Side-chain changes in a nanobody against an actinomycete enzyme

The target is an endonuclease/exonuclease/phosphatase family protein from Actinomycetes, or possibly one domain of it.

Target sequence: MGFTATATTANSVTTSGGVAQLTYNPGRIAPSNSAWSASRKPLAAEFTFGGEKFFLIANHFVSKGEDYSLHSQYQDPARASETQRTSQAAQVNSFTDSILAAQSTANVIVLGDLNDYQFSTTLSTLEGGVLTDLVDTLPASQQYTYVYDGNSQVLDHTLVSSAITSYDYDIVHINSEFPDQTSDHDPQVVRITP

Starting nanobody, numbered sequentially like the target: QVQLVESGGGLVRPGGSLRLSCAASGSISSFFKMGWYRQAPGKQRELVARIRDDGYTNYADSVKGRFTISRDNAKNAVYLQMNSLKPEDTAVYYCNAFDPSVRNGDYWGQGTQVTVSS

All structures and binding effects described here are computed, and none is measured.

1. The first candidate carries R103Y in CDR3. The starting design has no reliable placement on the target, so R103 has no known partners. The change is predicted to impair binding. With an aromatic ring in place of the positive charge, the nanobody still has no settled position, and no contacts explain the decline. The starting design remains the incumbent.

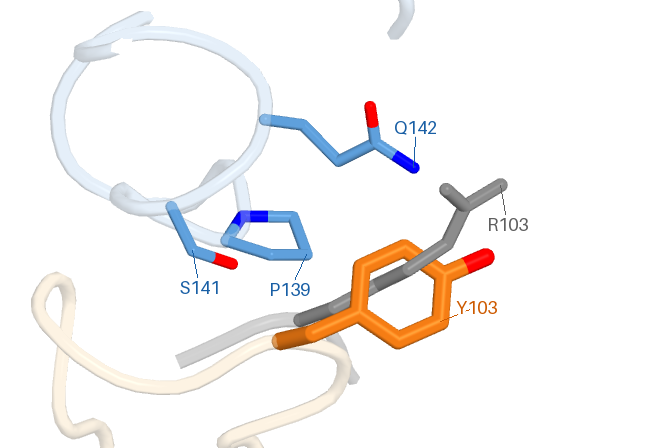
R103Y near target P139, S141 and Q142, with the old binder laid onto the new pose, the old side chain in gray, the new in orange and target residues in blue. Dashes in these pictures mark polar contacts in a single prediction; the text follows the consensus of the predictions, so the two can differ.

2. This candidate combines F32A and K33M in CDR1 with F98W and R103T in CDR3, all at positions without established contacts. Predicted binding is impaired, and the set is dropped. It removes two positive charges, strips away one ring and enlarges another, but the placement stays uncertain and no single change can be blamed.

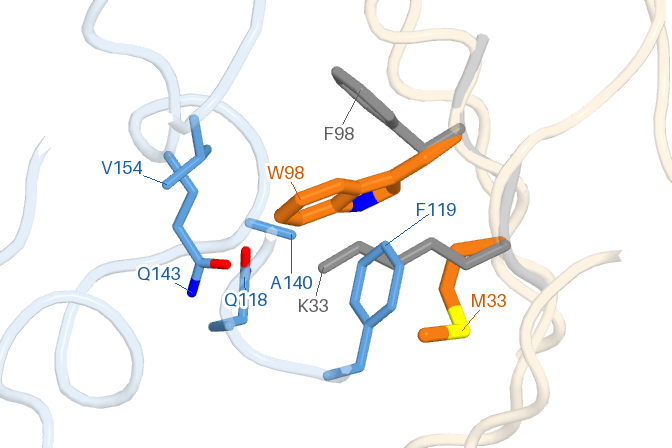
F98W and K33M with target Q118, F119, A140, Q143 and V154, the old binder laid onto the new pose.

3. F32Y adds a hydroxyl to a CDR1 ring whose partners are unknown. The addition is predicted to impair binding and is not kept. Tyrosine can form a hydrogen bond that phenylalanine cannot, but no dependable interface emerges to show why it fares worse.

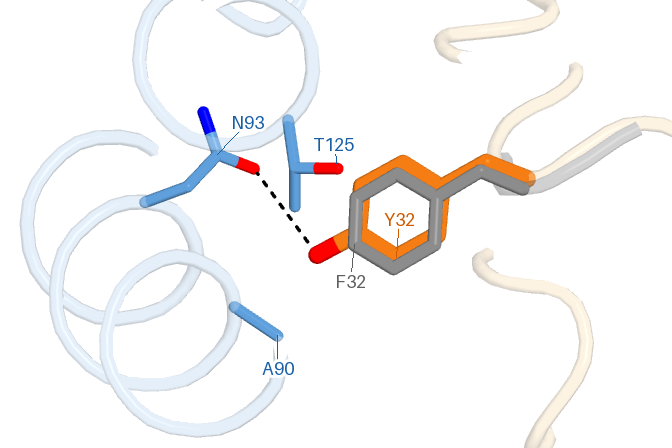
F32Y with target A90, N93 and T125.

4. Next come K33R in CDR1, R52L in CDR2, and P100K and R103T in CDR3, again with no contacts assignable to the old residues. Together they are predicted to impair binding, so the incumbent stands. The changes redistribute positive charge and remove a proline's backbone constraint, but their effects cannot be separated and the docking remains unresolved.

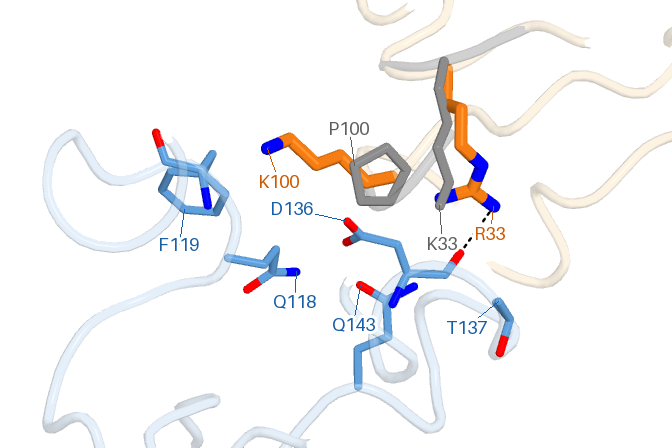
K33R and P100K with target Q118, F119, D136, T137 and Q143, the old binder laid onto the new pose.

5. R52W replaces a CDR2 arginine, which has no defined partner, with a large neutral ring system. The prediction is for impaired binding, and the change is discarded. Tryptophan offers a broad surface for packing, yet the nanobody finds no convincing site, leaving the cause unclear.

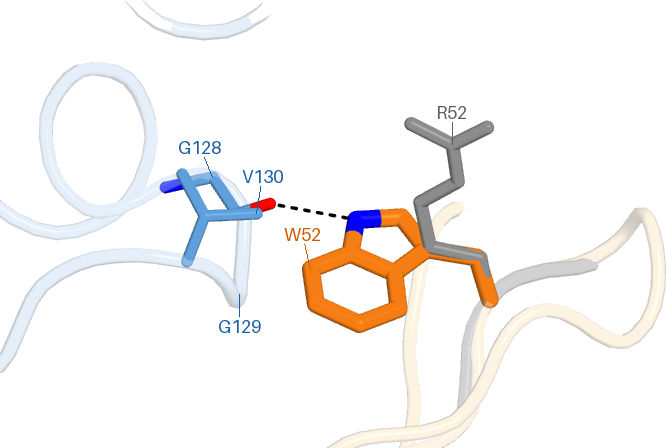
R52W with target G128, G129 and V130, the old binder laid onto the new pose.

6. R52K exchanges the same arginine, still without known contacts, for lysine. This is predicted to improve binding greatly, and the candidate becomes the incumbent. The nanobody now docks in a defined position against a target helix, where K52 forms a salt bridge with D97 and hydrogen bonds with N93 and S94. Charge alone cannot be the reason, since arginine is also positive. Lysine's compact ammonium tip probably fits among these three polar groups better than a broad guanidinium, while the leucine and tryptophan tried earlier cannot form the salt bridge at all.

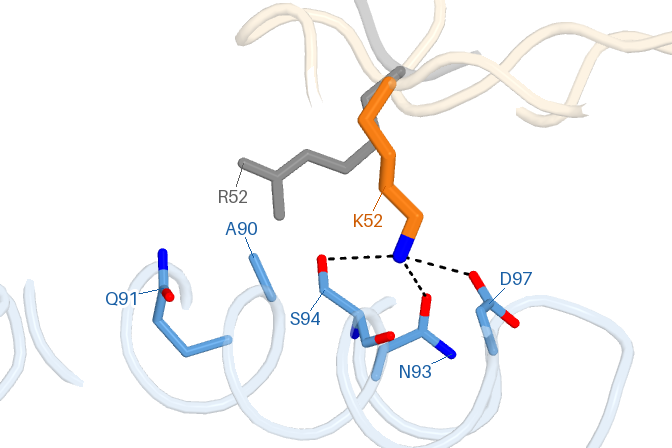
R52K with target A90, Q91, N93, S94 and D97.

7. F32W, F98Y and D106N are made together. In the incumbent, F32 rests against target A90, N93 and T125, F98 lies against target G128, and D106 in CDR3 makes no lasting contact. A large improvement in binding is predicted, and all three are carried forward. W32 keeps the same partners. Y98 covers target S124, G128 and G129 and hydrogen-bonds to the S124 backbone, while N106 grazes G129. Elsewhere, framework D61 meets target T15, but the hydrogen bonds from K52 to target N93 and from binder Y56 to target S98 disappear. Wider aromatic coverage or the removal of a negative charge could help, although this candidate cannot distinguish them.

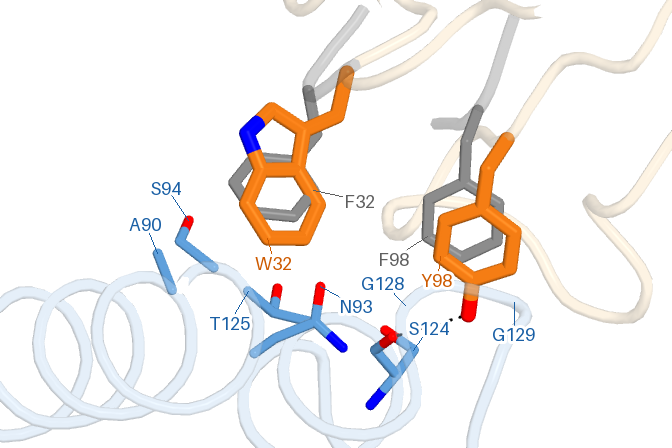
F32W and F98Y with target A90, N93, S94, S124, T125, G128 and G129.

8. The changes here are K33A in CDR1, Y56W and N58V in CDR2, and S101G in CDR3. K33 forms a salt bridge with target D97, hydrogen-bonds to N93 and the G128 backbone, and lies against G128. Y56 only brushes target S98, N58 contacts target A101, and binder S101 has no persistent partner. The combination is predicted to improve binding and becomes the incumbent. Neither A33 nor G101 holds a contact, but W56 settles against target S94 and D97, and V58 against target D97, S98 and A101. R50 in CDR2 loses its packing against D97 but gains a hydrogen bond to the G128 backbone, and K52 recovers its bond to N93. These two basic residues apparently take over the polar role of K33 while the new nonpolar surfaces cover more of the helix, though no change is isolated.

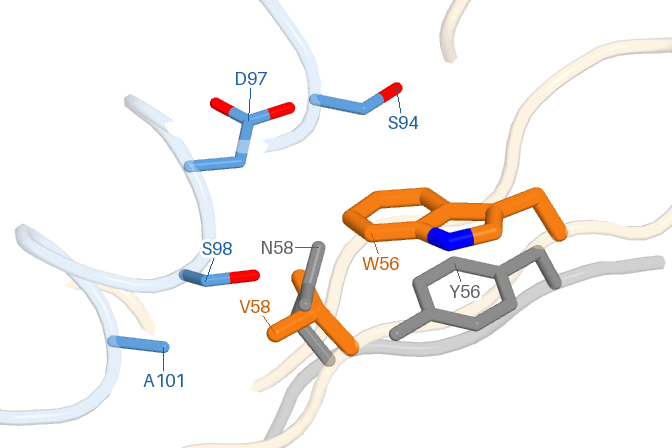
N58V and Y56W with target S94, D97, S98 and A101.

9. W56L, Y98F and N106G each trim a side chain. W56 lies against target S94 and D97, Y98 covers the S124, G128 and G129 patch with its hydrogen bond to the S124 backbone, and N106 skims G129. Binding is predicted to be severely impaired, and the incumbent is retained. L56 scarcely reaches S94, F98 keeps the packing without the hydrogen bond, and G106 has no stable contact. Leucine may be too small to replace the indole on the helix, but the other losses could contribute.

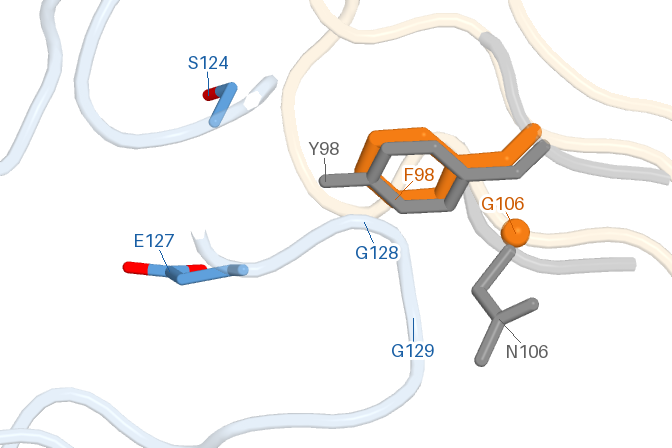
Y98F and N106G with target S124, E127, G128 and G129.

10. This candidate introduces R50S, W56N, V58S and Y98N. R50 pairs with target D97 and bonds to the G128 backbone, W56 and V58 cover the helix around D97, and Y98 occupies the patch beside target S124. The set is predicted to impair binding greatly and is rejected. The nanobody no longer has a reliable placement, plausibly because small polar residues replace neither the salt bridge nor the three packing surfaces.

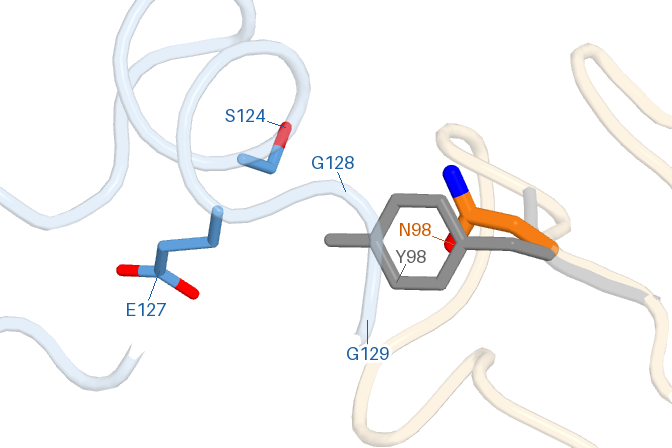
Y98N with target S124, E127, G128 and G129, the variant laid onto the earlier design's pose.

11. W32F restores the original residue where tryptophan contacts target A90, N93 and T125. Predicted binding is essentially unchanged, and the incumbent keeps W32. Phenylalanine reaches the same three residues, so a single ring appears sufficient. The tyrosine of candidate 3 is not directly comparable, because that design lacked a defined interface.

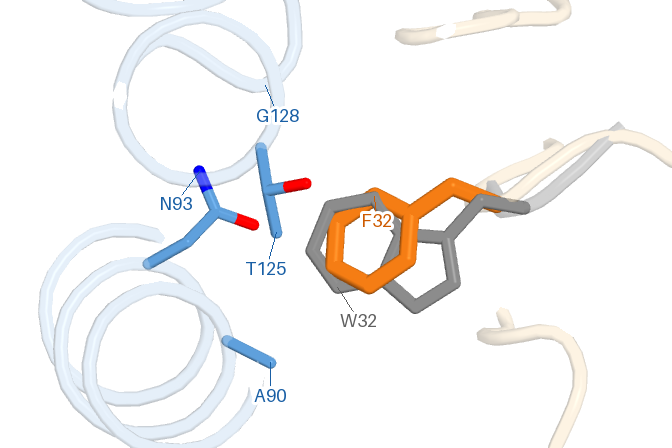
W32F with target A90, N93, T125 and G128.

12. Y98F, now alone, removes the hydroxyl from the ring that covers target S124, G128 and G129 and bonds to the S124 backbone. The change is predicted to leave binding about the same, and Y98 stays. F98 loses the hydrogen bond but retains all the packing, suggesting that the ring matters more than the hydroxyl. The decline in candidate 9 therefore probably involves W56L, N106G or the combination. Since both aromatic changes of candidate 7 can be reversed individually at little cost, D106N may have contributed there, though it is never tested alone.

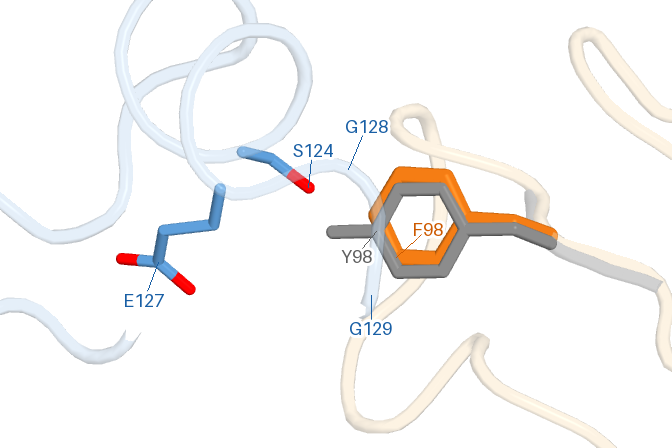
Y98F with target S124, E127, G128 and G129.

13. R50G, Y59F, Y98R and P100A are combined. R50 holds target D97 and G128, Y59 in CDR2 lightly touches target A101, and Y98 covers S124, G128 and G129. P100 rests against target S124 and T125 and bonds to S124 through its own backbone. The predicted result is a major impairment of binding, so none is kept. The docking becomes uncertain again. As in candidate 10, both the R50 salt bridge and the ring at position 98 are removed, making them likely causes without establishing either.

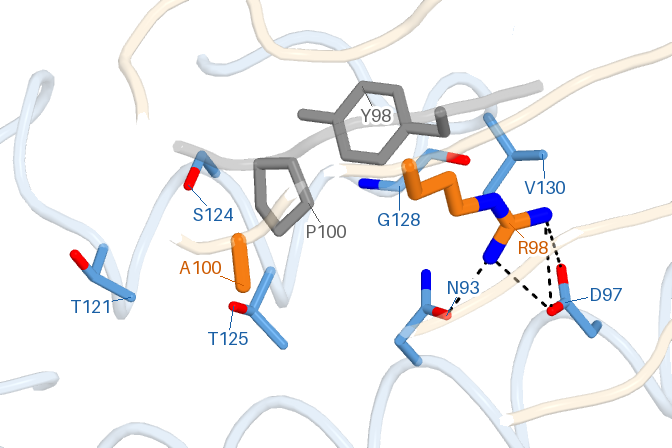
Y98R and P100A with target N93, D97, T121, S124, T125, G128 and V130.

14. V58T replaces one methyl with a hydroxyl in the side chain that contacts target D97, S98 and A101. This is predicted to impair binding, and valine is retained. T58 touches only D97, and neighboring W56 loses its own contact with D97. Because valine and threonine have nearly the same shape, the result suggests that this spot favors a nonpolar surface, consistent with the wider contact valine makes than the original asparagine.

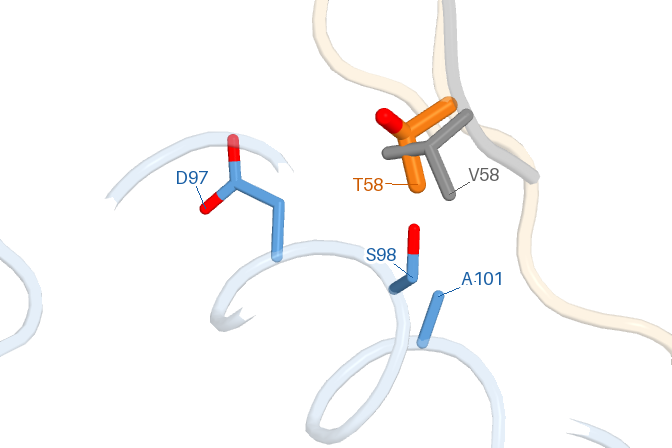
V58T with target D97, S98 and A101.

15. V58E, Y59F and Y98L alter the valine against target D97, S98 and A101, the tyrosine at the edge of A101, and the ring over S124, G128 and G129. They are predicted to impair binding sharply and are set aside. The nanobody adopts a different orientation, in which E58 hydrogen-bonds to target N93 and lies against V130 and the like-charged D97. F59 just reaches target G129, and L98 moves to T125. Repulsion between the carboxylates and loss of the flat ring are both plausible causes.

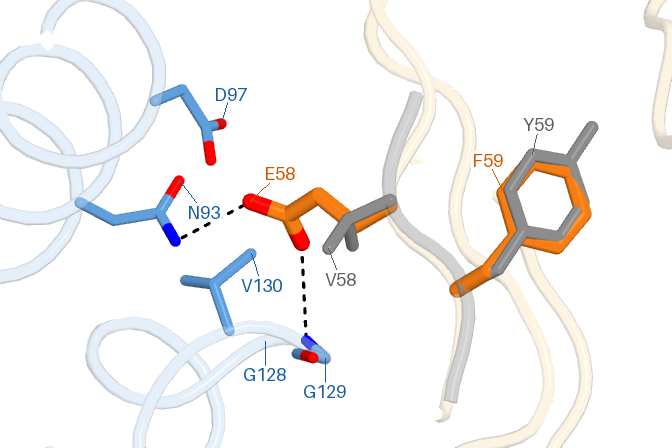
V58E and Y59F with target N93, D97, G128, G129 and V130, the old binder laid onto the new pose.

16. P100A removes the proline that packs against target S124 and T125 and makes a backbone hydrogen bond to S124. No appreciable change in binding is predicted, and the incumbent stands. A100 keeps the hydrogen bond but loses the packing. Meanwhile, binder R103 reaches target F119 and N106 bonds to the target G129 backbone, which may compensate. P100A by itself is thus unlikely to explain candidate 13.

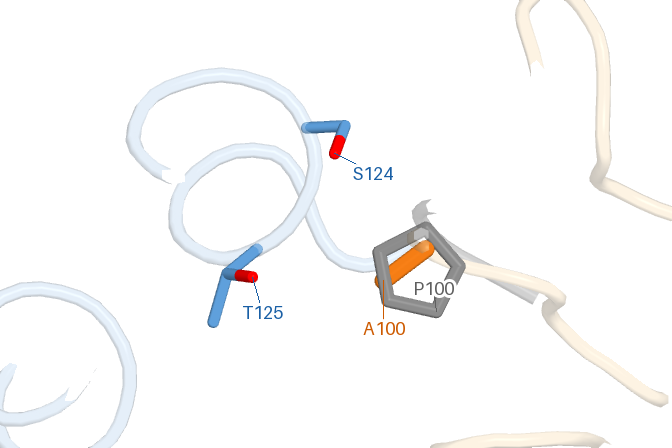
P100A with target S124 and T125.

The best design overall is candidate 8, carrying F32W, K33A, R52K, Y56W, N58V, F98Y, S101G and D106N. Its interface is confidently modelled, and its predicted binding is far better than that of the starting design.

Final sequence: QVQLVESGGGLVRPGGSLRLSCAASGSISSFWAMGWYRQAPGKQRELVARIKDDGWTVYADSVKGRFTISRDNAKNAVYLQMNSLKPEDTAVYYCNAYDPGVRNGNYWGQGTQVTVSS

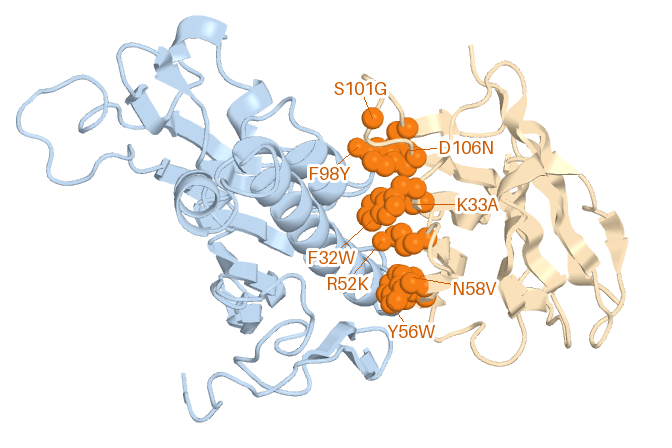
The final complex, with the target in pale blue, the binder in pale orange and side chains that differ from the start as orange spheres.

The predictions favor a binder that meets target D97 with positive charge and covers the surrounding helix with nonpolar side chains. Lysine at position 52 has the clearest support, engaging N93, S94 and D97 together. Arginine at 50 links D97 to the G128 backbone, although its role is tested only in combinations. Valine suits position 58, against target D97, S98 and A101, and a large ring appears to suit position 56. Framework L47 and D61 extend the interface to target A101 and T15.

Beside this helix, the predictions favor aromatic rings, with tryptophan or phenylalanine at 32 against target A90, N93 and T125, and tyrosine or phenylalanine at 98 over S124, G128 and G129. Position 100 accepts proline or alanine, both preserving the backbone bond to target S124. The changes to avoid are arginine or tryptophan at 52 and polar residues at 58, including an acidic one close to D97. The predictions also disfavor combinations that remove R50 or shrink W56, or that give up the ring at 98.